# Mutating a helical minibinder against a FeoA-like protein

The target was a ferrous iron transporter FeoA-like domain-containing protein from Fusobacteriota, possibly a single domain of it: MACPITFAESNKTLKIVKILGGDRAKSKLLDRGLRVGEYLSMSKGSCRGNIILKTKTSKYAVGFGLASKIIVDEV

The starting binder had 85 residues: GQDDRLRRILSEARNIAERTLRRIRRTSSKRRRRRLIRRMARIIIRLARRMGFSHARRQARNFVSYFFTNGGGNYFDFDFIFEVD

The two are predicted to dock like this:
Amino acid sequence: MACPITFAESNKTLKIVKILGGDRAKSKLLDRGLRVGEYLSMSKGSCRGNIILKTKTSKYAVGFGLASKIIVDEV
Amino acid sequence: GQDDRLRRILSEARNIAERTLRRIRRTSSKRRRRRLIRRMARIIIRLARRMGFSHARRQARNFVSYFFTNGGGNYFDFDFIFEVD
Repeated sequence: MACPITFAESNKTLKIVKILGGDRAKSKLLDRGLRVGEYLSMSKGSCRGNIILKTKTSKYAVGFGLASKIIVDEV
Repeated sequence: GQDDRLRRILSEARNIAERTLRRIRRTSSKRRRRRLIRRMARIIIRLARRMGFSHARRQARNFVSYFFTNGGGNYFDFDFIFEVD
């Protein structure tokens, strides 16, 4: 069952299945290669409450608002 | 559609969490803070069930944990992403 990433388990492999929001939100994510089909995991942020997303190559700090627009499945 | 439904549920969860945080900030009682957080979690569980989430209780717990780890509602409206180390 797909859910916003803010509801997902930490430190598990997740797959992006949908990005909510307009072109601006999608563009910010696509600039980092975060698109539908991408695999990632999540952990708690350590500075000022950011969500940390990990891909195979990179780590990103993402604001809670933008993160909530990322819909994922647990793999 | 389903996208609009997801946006509405996320908005509801955000509003409840922000309201709970404001109430928590007004009390020094550790017991009252725990009670407020439990009440919020119960409401989020109901929302998660309404959405058909397969693991509504666990998923609501994840949301509550992430919300309080991420500085509460102060950052809900920040749409930022930047690469870290």

The site offered nonpolar surface at target P4, F7, L20 and F64, bordered by charged residues such as E9, K18 and K44 and by accessible backbone groups. The starting binder's last helix and tail also reached target residues 58 to 63. All structures and binding effects here are computed estimates, and none was measured.

## F to I at position 53, E to N at position 83

The model suggested that this pair hindered recognition of the target. Binder F53 had rested against target M1, C3, P4 and F7, while binder E83 hydrogen-bonded to target S58. Smaller side chains may have fallen short, but the variant could not be placed reliably.

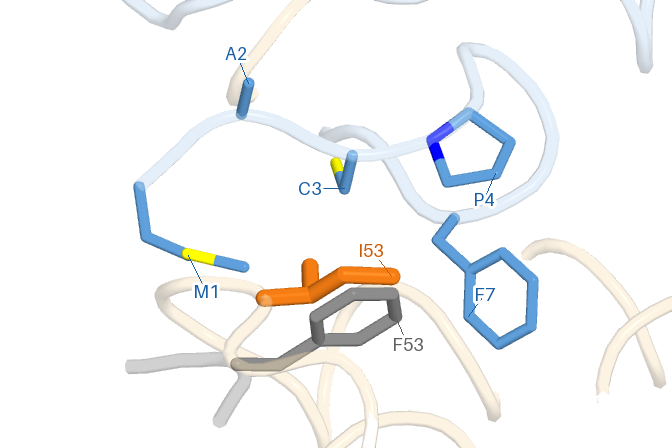
F to I at position 53 on the earlier pose, with the old side chain gray, the new one orange and target residues, including M1, C3, P4 and F7, blue. Throughout, dashed lines are the polar contacts of just the one model drawn; some don't hold up in repeat predictions, and the text doesn't count them.

## F to A at position 53, S to Q at position 54, R to H at position 58

Predicted binding went down, and the pose was uncertain. Alanine removed the binder's ring at 53, and histidine probably could not maintain the salt bridges from binder R58 to target E9 and E74. Binder S54 had only grazed target M1.

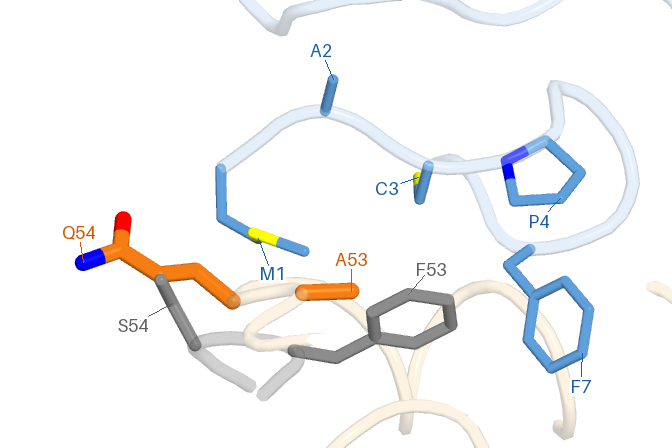
F to A at position 53 and S to Q at position 54, overlaid on the earlier pose near target M1, C3 and F7.

## F to Y at position 67, F to W at position 82, V to I at position 84

With these mutations applied, binding was expected to fall. Binder F67 had touched target F64, while binder F82 and V84 paired with the backbone of target A61 and K59. Added bulk may have interfered, though no dependable structure showed how.

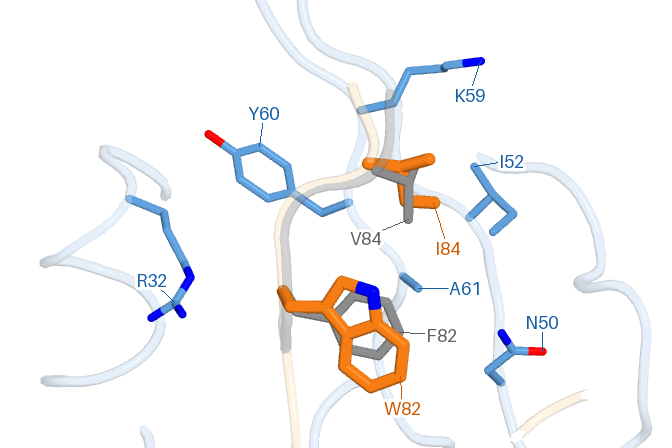
V to I at position 84 and F to W at position 82, near target K59, Y60 and A61.

## F to M at position 53, Y to R at position 66, G to N at position 71

Modelling pointed to poorer recognition, with no clear placement. Binder Y66 had lain against target T6, M42 and K44, so arginine may have met repulsion from that lysine. The other mutations could also have contributed.

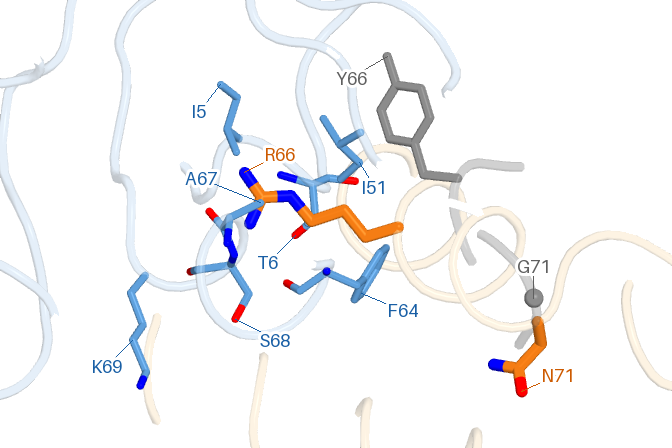
Y to R at position 66 and G to N at position 71, on the earlier pose with target T6, I51 and F64.

## R to Q at position 7, L to F at position 10, F to Y at position 53

Computed binding dropped. Binder L10 had sat against target P4, where a ring might have been too large, but without a trustworthy pose the cause stayed open.

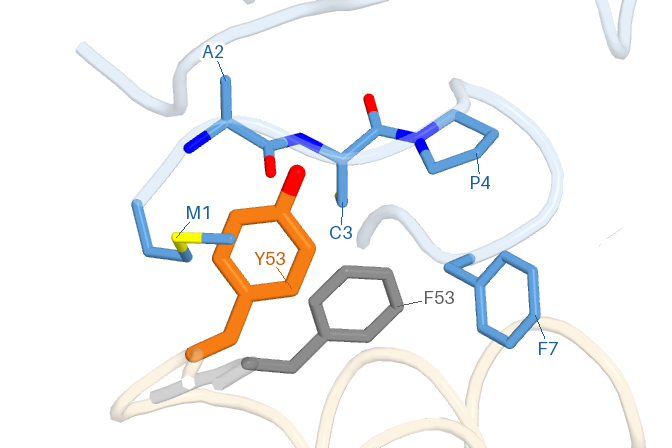
F to Y at position 53, superimposed on the earlier pose beside target M1, C3, P4 and F7.

## Q to F at position 59, N to D at position 62, I to E at position 81

This variant was predicted to bind less well, and its pose was unresolved. Binder N62 had hydrogen-bonded to target E9 and the backbone of F7 and A8. Aspartate lacks the amide's donor and would plausibly repel E9.

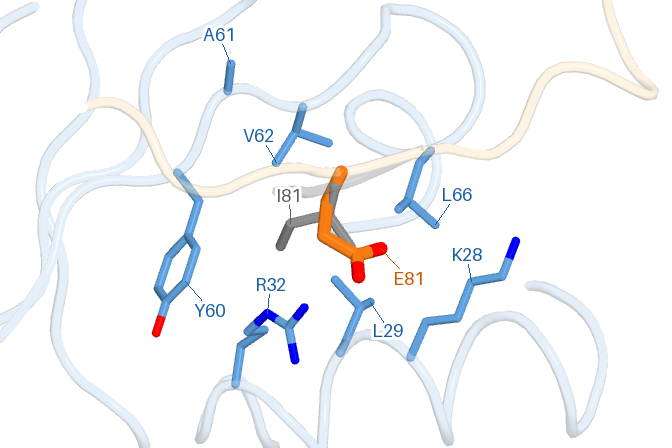
I to E at position 81, among target K28, R32, Y60, V62 and L66.

## F to M at position 78, I to E at position 81, E to R at position 83

The model suggested weaker recognition and gave no firm pose. Binder I81 had nestled against target Y60, V62 and L66, perhaps poor surroundings for a carboxylate despite nearby K28 and R32. The starting design remained the running best.

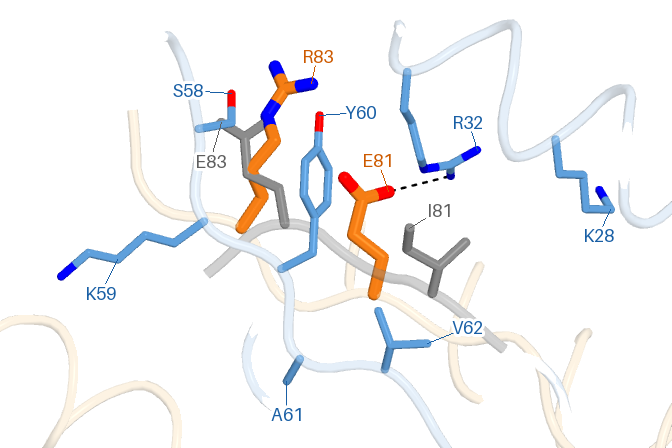
I to E at position 81 and E to R at position 83, near target R32, S58 and Y60.

## L to I at position 10, I to V at position 44, T to A at position 69

Predicted binding rose sharply, making this the running best. Binder I10 kept target P4 and added S68, while binder V44 retained target F7. Binder residue 69 shifted its glancing contact from target G45 to G49, and binder F63 gained packing against target T6. The nonpolar face may have seated better, though no single mutation could be credited.

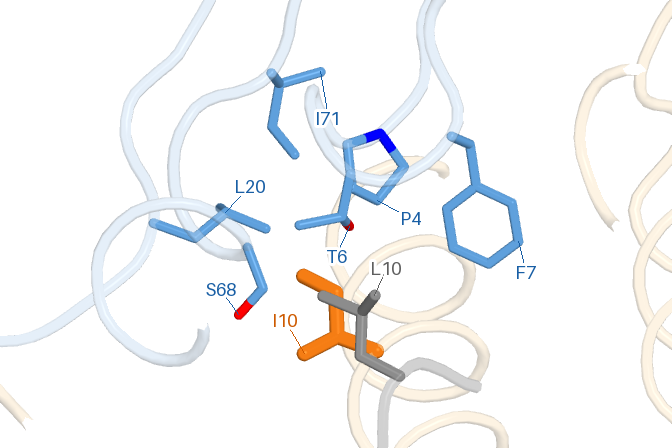
L to I at position 10, with target P4, F7 and S68.

## F to L at position 53, N to F at position 74, D to A at position 79

With these changes, binding was expected to fall steeply, and no reliable pose emerged. Binder F53 had touched target M1, C3 and F7, binder D79 had bonded through its backbone to target K28, and binder N74 had no steady partner. Those contacts did not identify the cause.

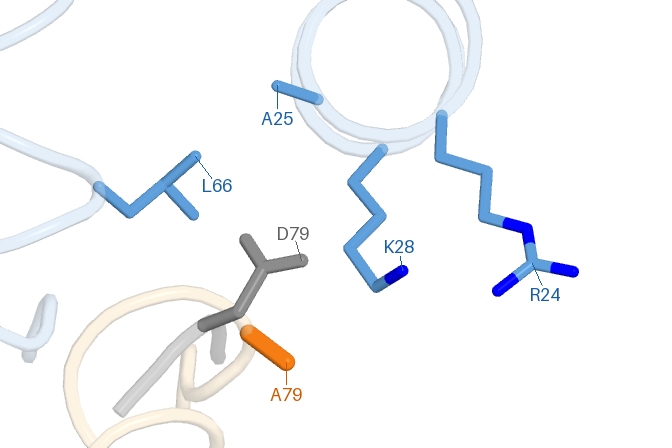
D to A at position 79, near target R24, K28 and L66.

## A to R at position 13, V to L at position 44

The model suggested that this pair greatly hindered recognition. Binder A13 and V44 had both leaned on target F7. Larger replacements may have crowded that ring, although the new arrangement was uncertain.

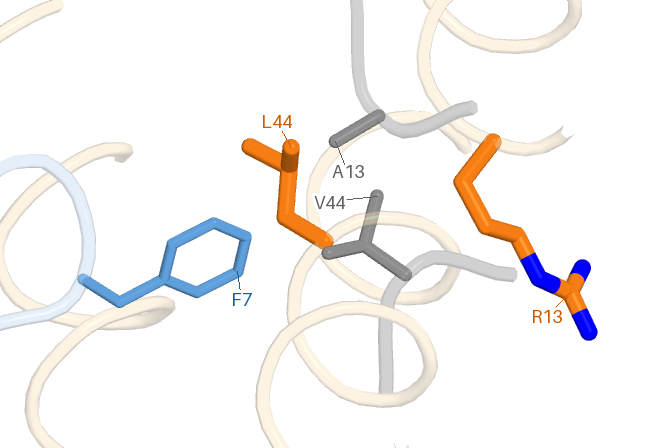
A to R at position 13 and V to L at position 44, on the earlier pose around target F7.

## I to V at position 9, S to K at position 65

Predicted binding stayed about level, so neither mutation was kept. Binder V9 preserved the contact with target F7, and binder K65 merely brushed target K44. Binder N70 gained packing against target N50, while binder N62 lost its packing against target A8.

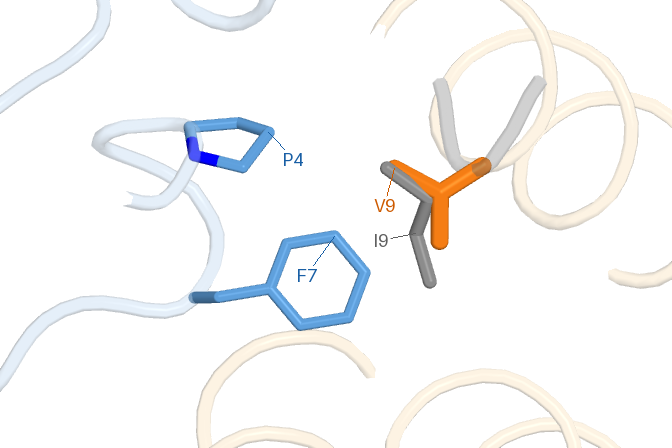
I to V at position 9, beside target P4 and F7.

## A to V at position 60, A to G at position 69, F to Q at position 76

This variant was predicted to bind far worse and could not be positioned with confidence. Binder F76 had covered target F64, and binder A60 had just reached target F7. Lost aromatic packing, crowding by valine or a helix loosened by glycine were all possible.

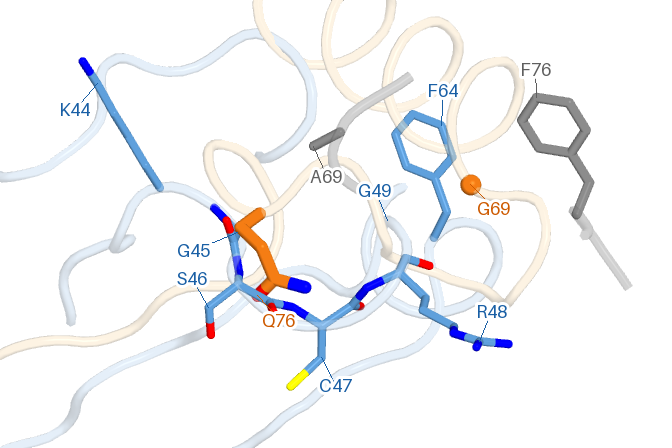
F to Q at position 76 and A to G at position 69, on the earlier pose near target K44, G49 and F64.

## Y to N at position 66, G to N at position 71

The model suggested enhanced recognition, and both mutations entered the running best. Binder Y66 had hydrogen-bonded to the backbone of target A8 and S10. Binder N66 bonded to that of target T6 and A8, still touching M42, so a compact amide may have suited this spot.

Binder N62 gained packing against target E9 but lost its bond to A8, and binder F63 lost its backbone bond to target T6. Binder N71 had no steady contact, leaving its role unclear.

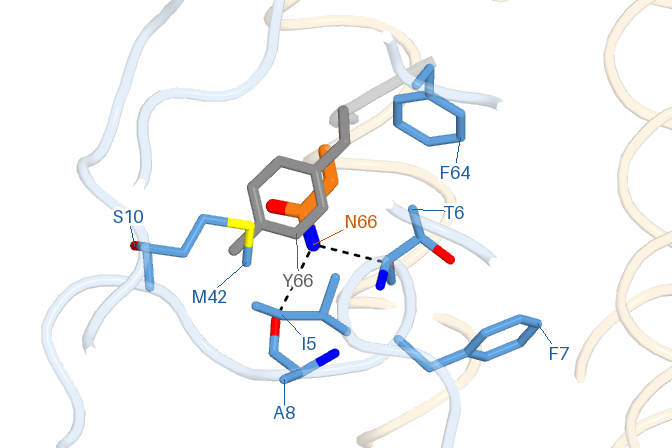
Y to N at position 66, with target T6, A8, S10 and M42.

## N to D at position 62, F to N at position 78

Computed binding fell a long way, leaving no credible pose. Binder N62 had bonded to the backbone of target F7 and lain against E9, again suggesting a lost donor and charge repulsion. However, binder F78 had skimmed the target around F64, and its loss may also have mattered.

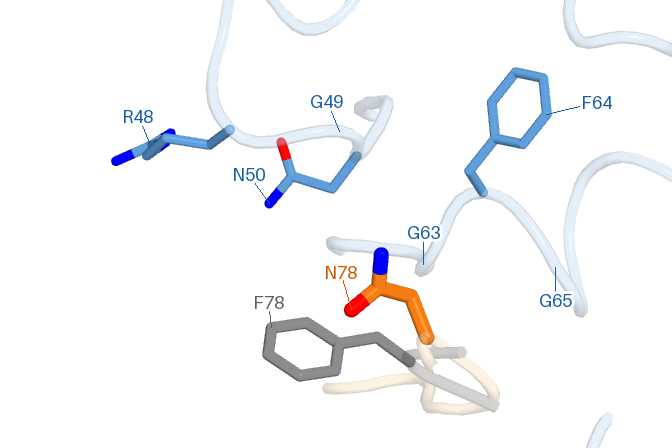
F to N at position 78, near target R48, N50 and F64.

## Q to L at position 59, N to A at position 70

With this pair applied, binding was expected to rise, and both were carried forward. Binder L59 offered target F7 a more hydrophobic partner than glutamine had. Binder A70 gave up target N50 but stayed against G49, adding a backbone-to-backbone hydrogen bond there. The pose also shifted, bringing binder A69 onto target K44 and taking binder F53 off target F7, so the benefit may not have been purely local.

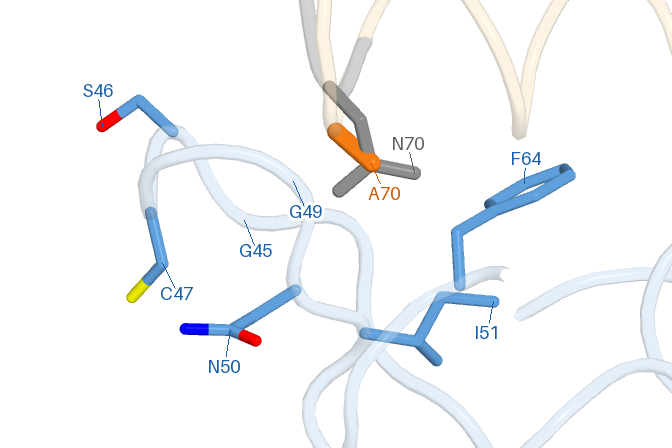
N to A at position 70, beside target G49 and N50.

## E to R at position 12, R to L at position 14, A to E at position 69

The model suggested little effect on recognition, and the running best stood. Binder L14 settled against target F64 and G65, binder E69 traded target K44 for a bond to the G45 backbone, and binder R12 found no steady partner. The new contacts brought no evident net gain.

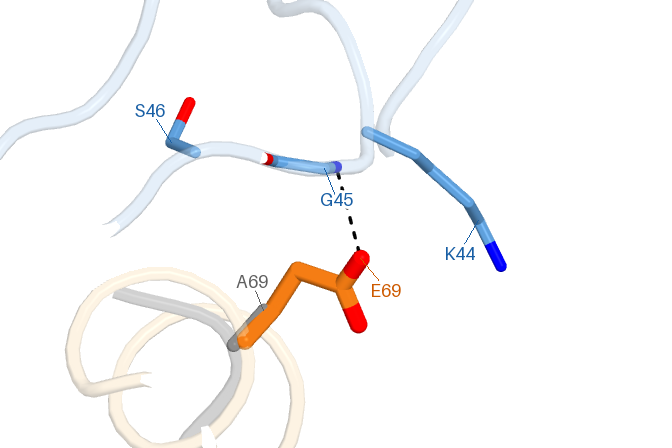
A to E at position 69, with target K44, G45 and S46.

## I to V at position 16, F to L at position 68, N to K at position 71

Predicted binding held roughly steady, and the variant was set aside. Binder positions 16 and 68 lacked lasting contacts before and after, while binder K71 lost only faint ones with target G49 and F64. These positions appeared peripheral.

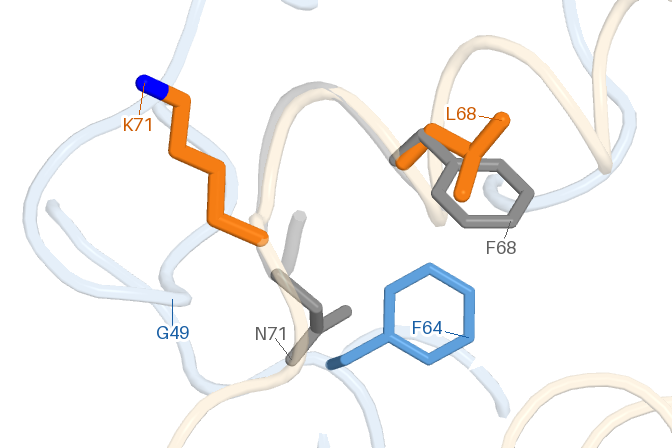
N to K at position 71 and F to L at position 68, with target G49 and F64.

## R to E at position 7, R to N at position 14, F to L at position 53

This variant was predicted to bind better and became the running best. Binder E7 stayed against target L20, with the hydrogen bond moving from the L20 backbone to that of G21. Binder N14 met target F64 and hydrogen-bonded to S68, whereas arginine had only grazed G65. Binder L53 kept target M1 and C3 but lost P4. That same leucine had appeared in a much poorer variant, a reminder that grouped mutations cannot be judged individually.

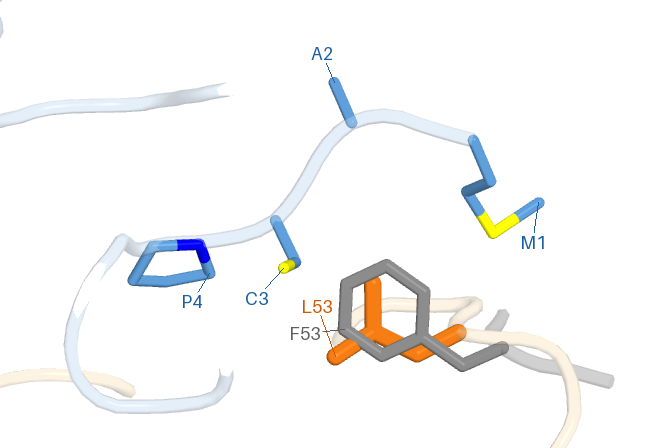
F to L at position 53, beside target M1, C3 and P4.

## What this target wants from a binder

That last variant was the overall best, with a confidently modelled interface and far better predicted binding than the start: GQDDRLERIISEANNIAERTLRRIRRTSSKRRRRRLIRRMARIVIRLARRMGLSHARRLARNFVSNFFAANGGNYFDFDFIFEVD

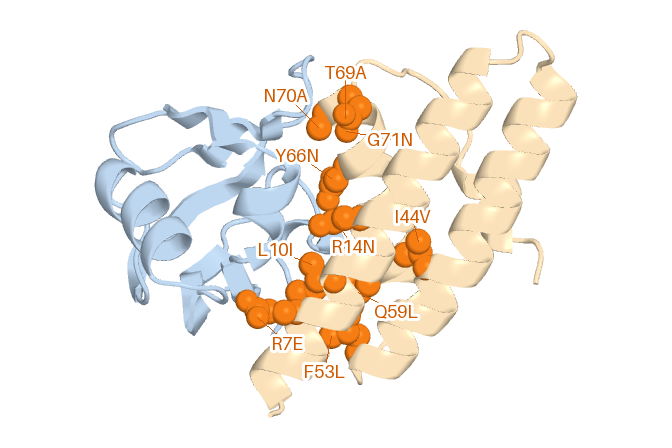
The final complex, with the target pale blue, the binder pale orange and side chains changed from the start as orange spheres.

The predictions favored nonpolar side chains around target F7, supplied by binder V44, M51, L59 and F63. Binder F63 and F67 gave target F64 aromatic partners, and binder I10 fitted against target P4 and S68. Small amides suited the polar spots, with binder N62 and N66 bonding to the target backbone from T6 to A8, and binder N14 to target S68.

At the edges, acidic binder D3 paired with target K18, binder L6 and E7 met target L20, and binder L53 covered target M1 and C3. Binder S65 bonded to target K44, and the small binder A70 lay against target G49. The binder's last helix made no steady contact in the final model.

The predictions disfavored variants with aspartate at binder position 62, glutamate at 81, or arginine at 13 together with leucine at 44. None of these mutations was tested alone, but they suggest avoiding negative charge beside target E9, buried carboxylates and crowding around target F7.